# Fitting a nanobody to the strands of a DUF3168 protein

An exposed set of β-strands poses an awkward chemical problem when it mixes greasy and charged side chains. A binder has to cover valines and isoleucines while accommodating the acids, arginines and histidines beside them, and burying a charge without a partner is costly. Such was the site on this target, a DUF3168 domain-containing protein from Actinomycetes.

Target sequence: MNTAREPFAHDAVLVLDPDGDENAPGGAITVALCGSWTHEPPCPLAPHHTRVHRHGSEVVLRLLFAADPADEPRVRRLVDDVLARGWGDTPEGSRTTWQLIESGPSPVDFAEQDHAQRLTRS

Starting nanobody: QVQLQESGGGLVQPGGSLRLSCAASGLTSSVKYMGWFRQAPGKEREFVAMIRVKLGSTDYADSVKGRFTISRDNGKNTVYLQMDSLKPEDTAVYYCAAGVNIRLHYSDKDAYDSWGQGTQVTVSS

All structures and outcomes here were computed, so every change in binding is a prediction and not a measurement. Residues are numbered sequentially along each chain, without an antibody numbering scheme.

In the starting model, the binder's CDR2 lay against target Val13, Val15, Glu58 and Ile101, while CDR3 stretched from target His53 to Asp109. A script chose the mutations, making each variant from the best design so far, the incumbent.

## 1. Ser57→Leu + Ile102→Leu

This pair was classed as strongly affinity-reducing in the prediction. Binder Ser57 had hydrogen-bonded to target Glu58, and binder Ile102 had nestled against target Asp11, Ala12, Val13 and Glu102. The variant could not be placed reliably. Leucine has no hydroxyl to offer Glu58 and branches differently from isoleucine, so either mutation could have been responsible.

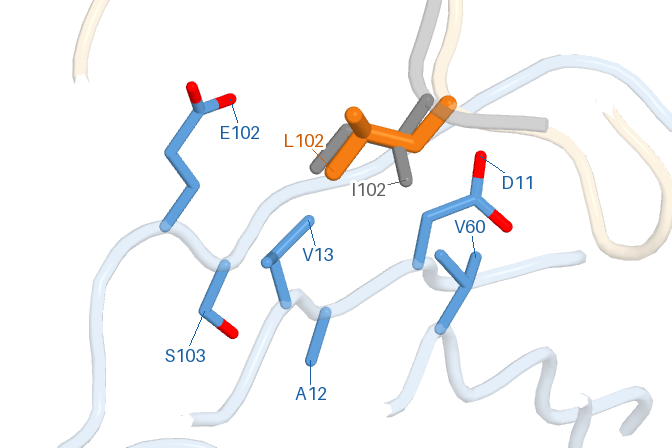
Binder Ile102→Leu near target Asp11, Ala12, Val13 and Glu102, with the old side chain gray, the new one orange and target residues blue. Here and below, any dashes link polar atoms that lie close in one sampled model; only those that persist from model to model count as bonds in the text.

## 2. Asn101→Ser + Arg103→Lys

These mutations left the nanobody a weaker predicted binder. In CDR3, Asn101 had rested on target Ser106, and Arg103 had formed a salt bridge with target Asp109. No trustworthy pose emerged. Serine has less reach than asparagine, and lysine keeps the charge but lacks arginine's broad hydrogen-bonding head; either difference may have mattered.

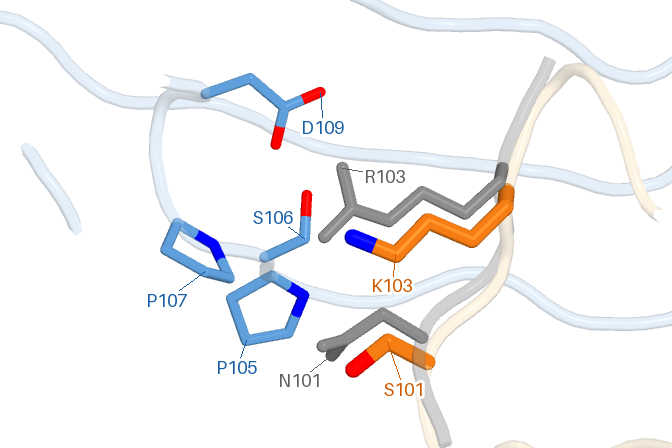
Binder Asn101→Ser + Arg103→Lys near target Ser106 and Asp109.

## 3. Lys32→Asn + His105→Asn

With these two asparagines, predicted affinity worsened sharply. Lys32, in the binder's CDR1, had been salt-bridged to target Glu102, while CDR3's His105 only grazed target His53. The new binding geometry was uncertain. Losing the charge pair was a plausible cost, but the two mutations were not separated.

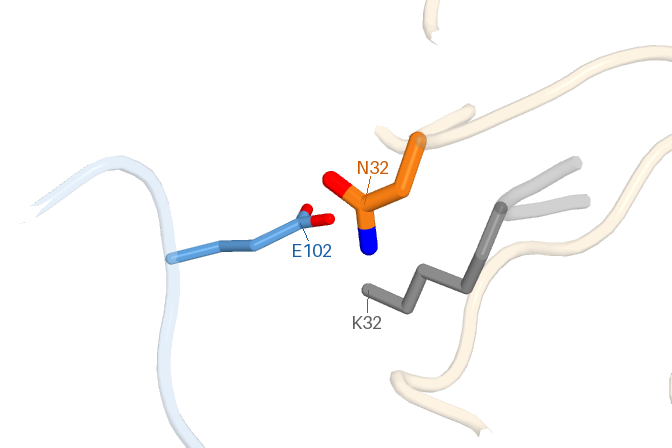
Binder Lys32→Asn beside target Glu102.

## 4. His105→Glu

The predicted call on this single mutation was enhanced binding. Where histidine had brushed target His53, the binder's new glutamate formed a salt bridge with target Arg51. Binder Ile102 also gained contact with target Ser103. Turning a marginal contact into a complementary charge pair probably explained the gain, and Glu105 was carried forward.

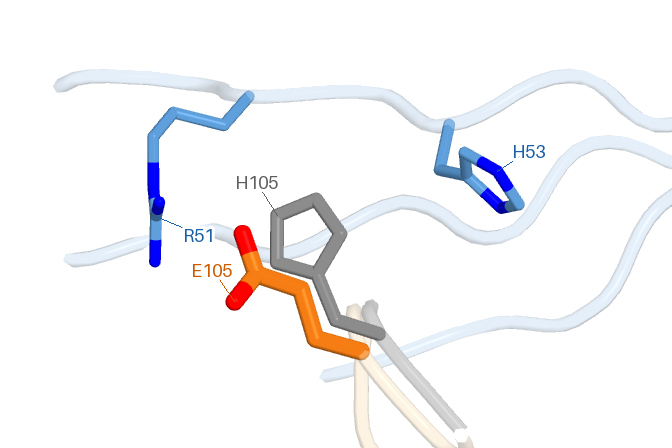
Binder His105→Glu beside target Arg51 and His53.

## 5. Leu104→Phe + Ala111→Leu

This CDR3 pair was classed as affinity-enhancing in the model. Binder Leu104 had touched target Arg51, Val52, His53, Val60 and Arg62, whereas phenylalanine settled on just His53 and Val60. Binder position 111 went from no steady contact to skimming target Asp109. An aromatic ring may have suited the histidine and valine, though neither mutation could take sole credit. Both joined the incumbent.

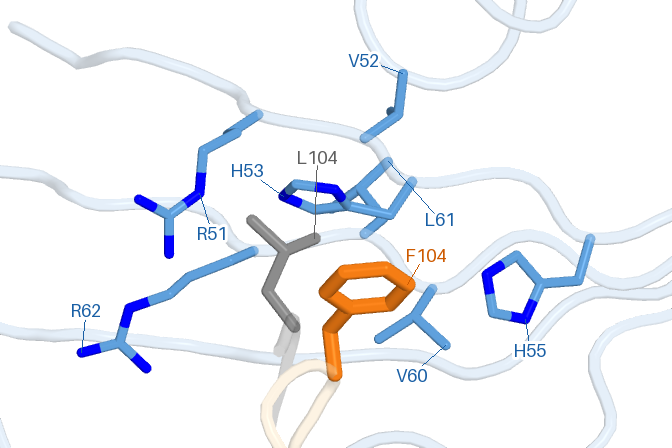
Binder Leu104→Phe among target Arg51, His53, Val60 and Arg62.

## 6. Met34→Tyr + Val100→Leu

These changes made the nanobody a stronger predicted binder, and both were kept. Neither binder position, 34 in CDR1 or 100 in CDR3, touched the target steadily before or after. The contacts therefore offered no explanation, although larger side chains might have helped support the loops.

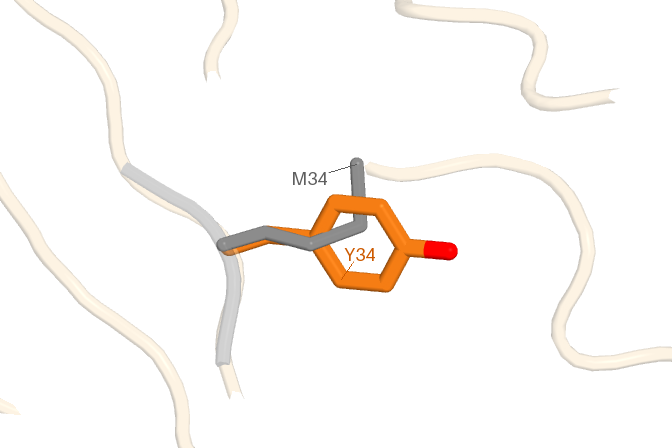
Binder Met34→Tyr, with no target residue close enough to be drawn.

## 7. Lys54→Leu + Ser57→Asn + Arg103→Thr

Modelled affinity fell steeply with this trio. Binder Lys54 had lain against target Glu102, and Ser57 had hydrogen-bonded to target Glu58. Binder Arg103 had paired with target Asp109, despite sitting near the like charge of target Arg62. The variant had no dependable pose. Removing positive side chains from beside target acids was a likely liability, and asparagine may not have matched serine's geometry.

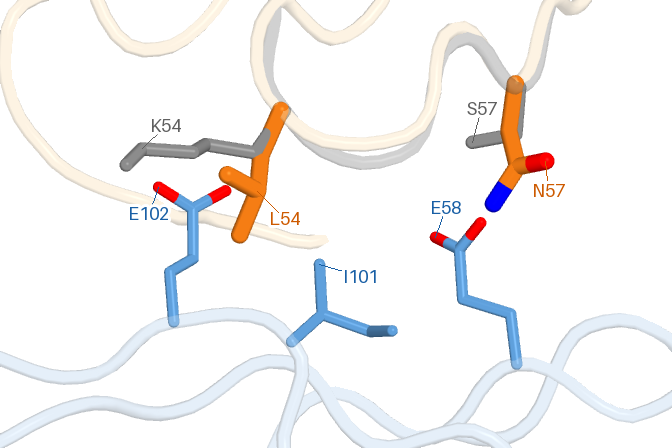
Binder Lys54→Leu + Ser57→Asn, laid onto the earlier design's pose near target Glu58, Ile101 and Glu102.

## 8. Gly99→Ala + Phe104→Asn + Ser107→Thr

For these three, the prediction was better binding. Binder Asn104 kept phenylalanine's contacts with target His53 and Val60 and added a hydrogen bond to His53. Binder positions 99 and 107 had no steady target contact in either form. Elsewhere, binder Asp59 lost touch with target His55, and binder Glu105 no longer sat near the like-charged target Asp109.

The hydrogen bond and the eased repulsion were both plausible contributors, though no mutation was isolated. All three passed into the incumbent.

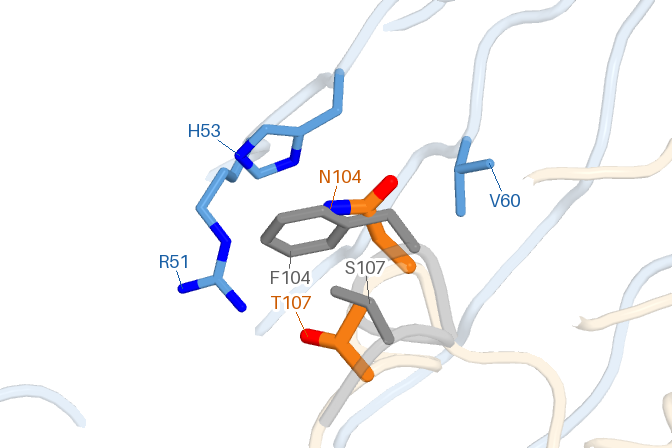
Binder Phe104→Asn + Ser107→Thr, with target Arg51, His53 and Val60.

## 9. Lys32→Arg + Leu55→Tyr + Glu105→Ile

The computed classification here was strongly affinity-reducing. Binder Lys32 had by now only a faint contact with target Glu102, but Leu55 in CDR2 lay across target Val15, Glu58 and Ile101, and Glu105 held target Arg51. The variant's placement was unreliable. Isoleucine could not preserve that salt bridge, and tyrosine may have been too bulky for leucine's place.

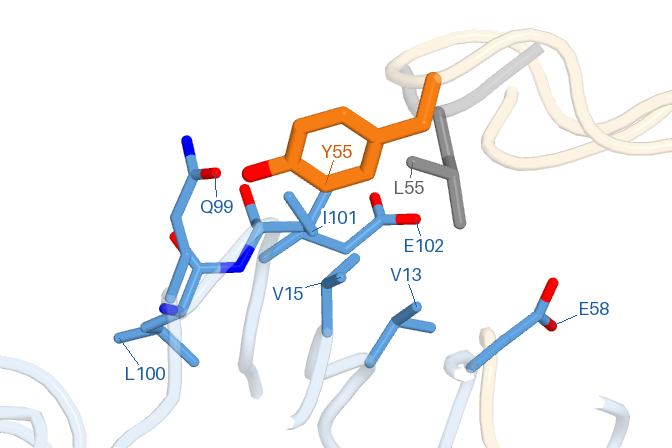
Binder Leu55→Tyr, laid onto the earlier design's pose near target Val15, Glu58 and Ile101.

## 10. Leu55→Thr + Asn104→Ser

This pair left a much weaker predicted binder. Binder Thr55 kept contact with target Glu58 and Ile101 but lost Val15. It hydrogen-bonded to Glu58, while binder Ser57 stopped doing so. Binder Ser104 still touched target His53 and Val60, without asparagine's hydrogen bond.

Binder Lys32 regained its salt bridge to target Glu102, and binder Asp59 its contact with target His55. These apparently did not make up for what the shorter side chains gave away.

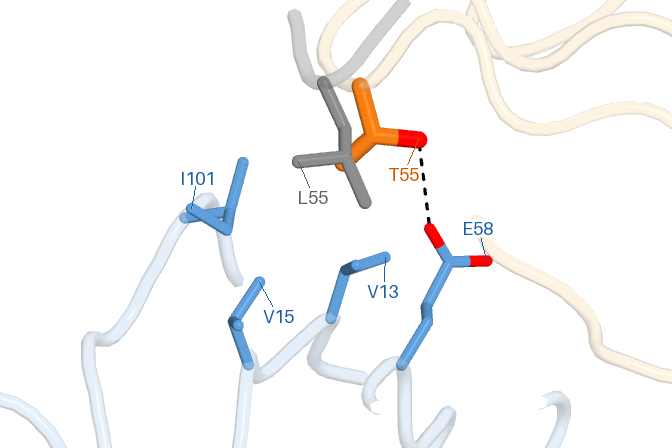
Binder Leu55→Thr among target Val15, Glu58 and Ile101.

## 11. Leu55→Val + Ile102→Phe

Predicted affinity dropped a long way with these mutations. Binder Leu55 had covered target Val15, Glu58 and Ile101, and binder Ile102 had fitted against target Asp11, Ala12, Glu102 and Ser103. No convincing pose was found. Both replacements were still hydrophobic, which suggested a problem of shape: valine too short, phenylalanine too large, or both.

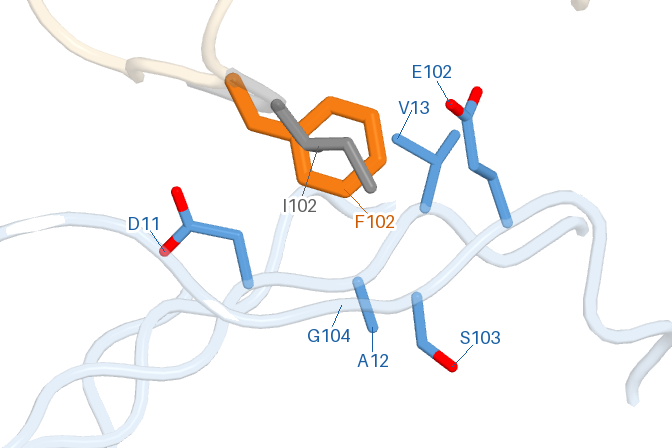
Binder Ile102→Phe near target Asp11, Ala12, Glu102 and Ser103.

## 12. Leu55→Lys + Ile102→Phe + Arg103→His

The model's call on this combination was greatly reduced binding. It altered the binder's Leu55 and Ile102 contacts again, along with Arg103, which had leaned on target Arg62 and bridged to target Asp109. The geometry remained unresolved. Lysine might have paired with target Glu58, but would also have brought charge to the greasy Val15 and Ile101. Blame could not be apportioned.

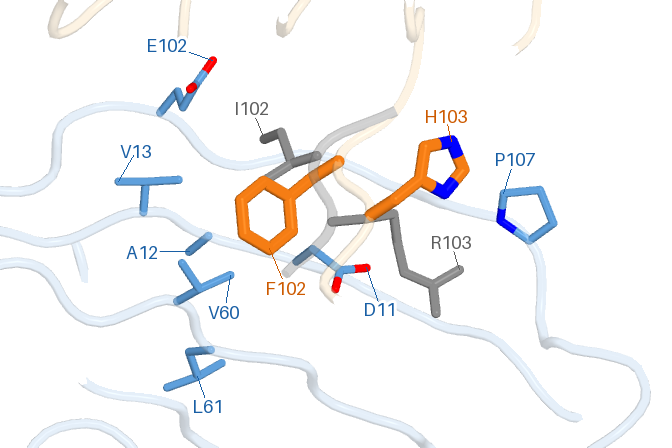
Binder Ile102→Phe + Arg103→His, laid onto the earlier design's pose, with target Asp11, Ala12, Val60 and Glu102.

## 13. Tyr34→Met + Asn104→Leu

Restoring these two starting residues was predicted to be strongly affinity-reducing. Binder Leu104 again spread across target Arg51, Val52, His53, Val60 and Arg62, but could not hydrogen-bond to His53. Binder position 34 still made no steady contact. Binder Asp59 returned to target His55, and binder Arg103 was no longer near target Arg51.

Broader contact was evidently not enough. The cost may have come from the missing hydrogen bond, an indirect role of Tyr34, or both.

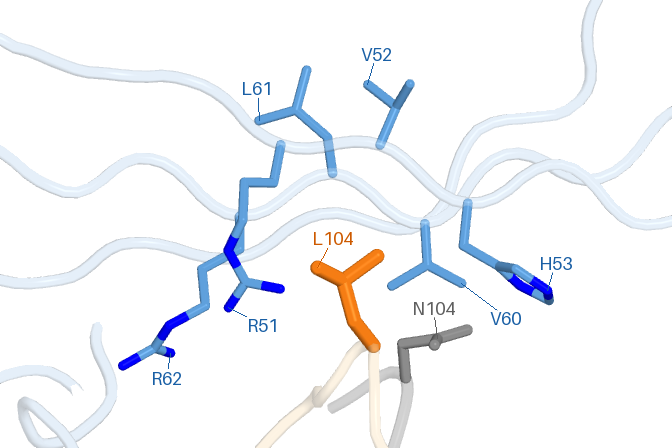
Binder Asn104→Leu among target Arg51, Val52, His53, Val60 and Arg62.

## 14. Asn101→Ile + Asn104→Thr

Replacing these asparagines made the nanobody a far weaker binder in the prediction. Binder Asn101 had sat against target Ser106, and Asn104 had hydrogen-bonded to target His53 while touching Val60. The complex could not be modelled with confidence. Both new residues branch close to the backbone, which may have strained CDR3 as well as removing its polar amides.

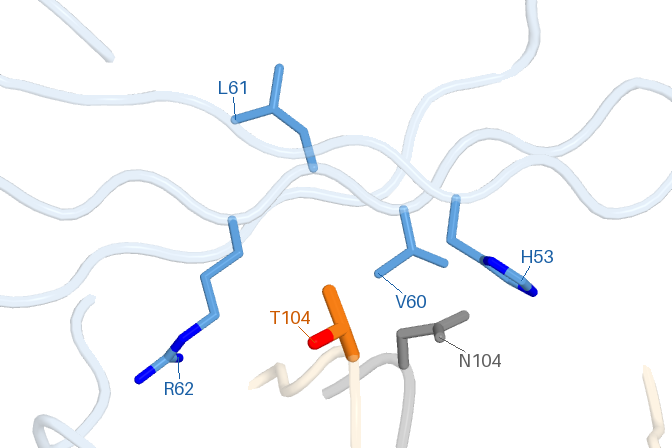
Binder Asn104→Thr near target His53 and Val60.

## 15. Lys54→Gly + Leu55→Ile

Computed affinity worsened markedly with this CDR2 pair. Binder Gly54 lost lysine's contact with target Glu102. Binder Ile55 kept target Val15 and Ile101 but no longer reached Glu58. The loop thus gave up contact with both acids, and glycine may also have made it floppier.

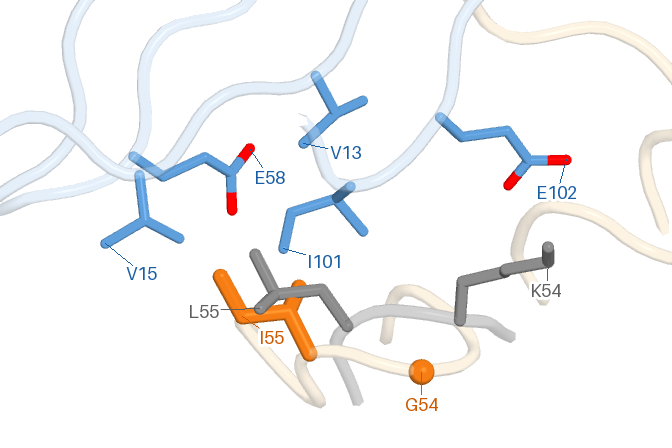
Binder Lys54→Gly + Leu55→Ile near target Val15, Glu58, Ile101 and Glu102.

## 16. Arg103→His

The predicted verdict on this lone mutation was much poorer binding. Binder Arg103 had bridged to target Asp109 and lain against Arg62, close to the positive charges of both Arg62 and Arg51. Histidine made only glancing contact with target Val60, Arg62 and Asp109. Binder Glu105 also lost its salt bridge to target Arg51, and binder Arg52 its contact with target Val13, although binder Lys32 regained target Glu102.

Arginine's reach and charge seemed to be worth the nearby repulsion, perhaps because they also held neighboring contacts in place.

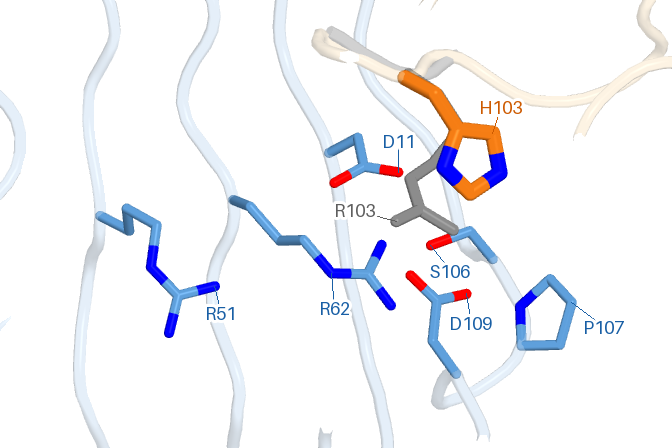
Binder Arg103→His among target Arg51, Arg62 and Asp109.

## What this target wants from a binder

The best design was variant 8, which had a confidently modelled interface and was predicted to bind far better than the start. It carried Met34→Tyr + Gly99→Ala + Val100→Leu + Leu104→Asn + His105→Glu + Ser107→Thr + Ala111→Leu.

Its sequence: QVQLQESGGGLVQPGGSLRLSCAASGLTSSVKYYGWFRQAPGKEREFVAMIRVKLGSTDYADSVKGRFTISRDNGKNTVYLQMDSLKPEDTAVYYCAAALNIRNEYTDKDLYDSWGQGTQVTVSS

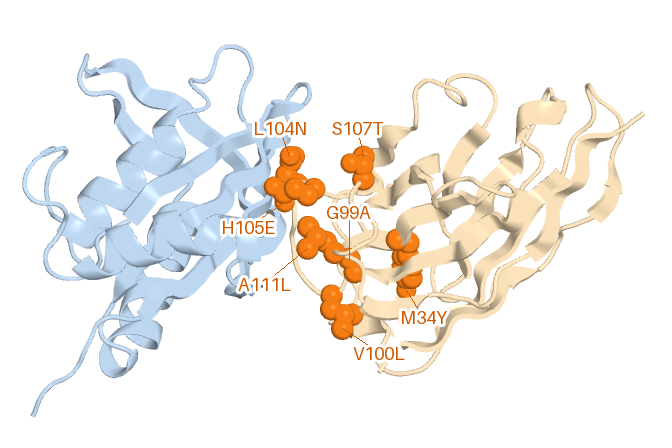
The whole final complex, with the target pale blue, the binder pale orange and side chains that differ from the start as orange spheres.

In CDR3, the predictions favored a long, positive side chain at binder position 103 for target Asp109 and an acid at 105 for target Arg51. Arg103 and Glu105 had the clearest support, since each was tested by a single mutation. The preferred design also had a hydrogen-bonding amide, Asn104, at target His53 and Val60, a compact Ile102 against target Asp11, Ala12, Glu102 and Ser103, and Asn101 beside target Ser106.

In CDR2, the predictions favored keeping Leu55 over target Val15 and Ile101, Lys54 beside target Glu102, and the Ser57 hydroxyl on target Glu58. Binder Arg52 also paired with Glu58, but was never varied.

The models argued against shortening or neutralizing Arg103. More tentatively, because those mutations came in groups, they disfavored reshaping Leu55 or Ile102 and giving up Asn104's hydrogen bond for broader greasy contact.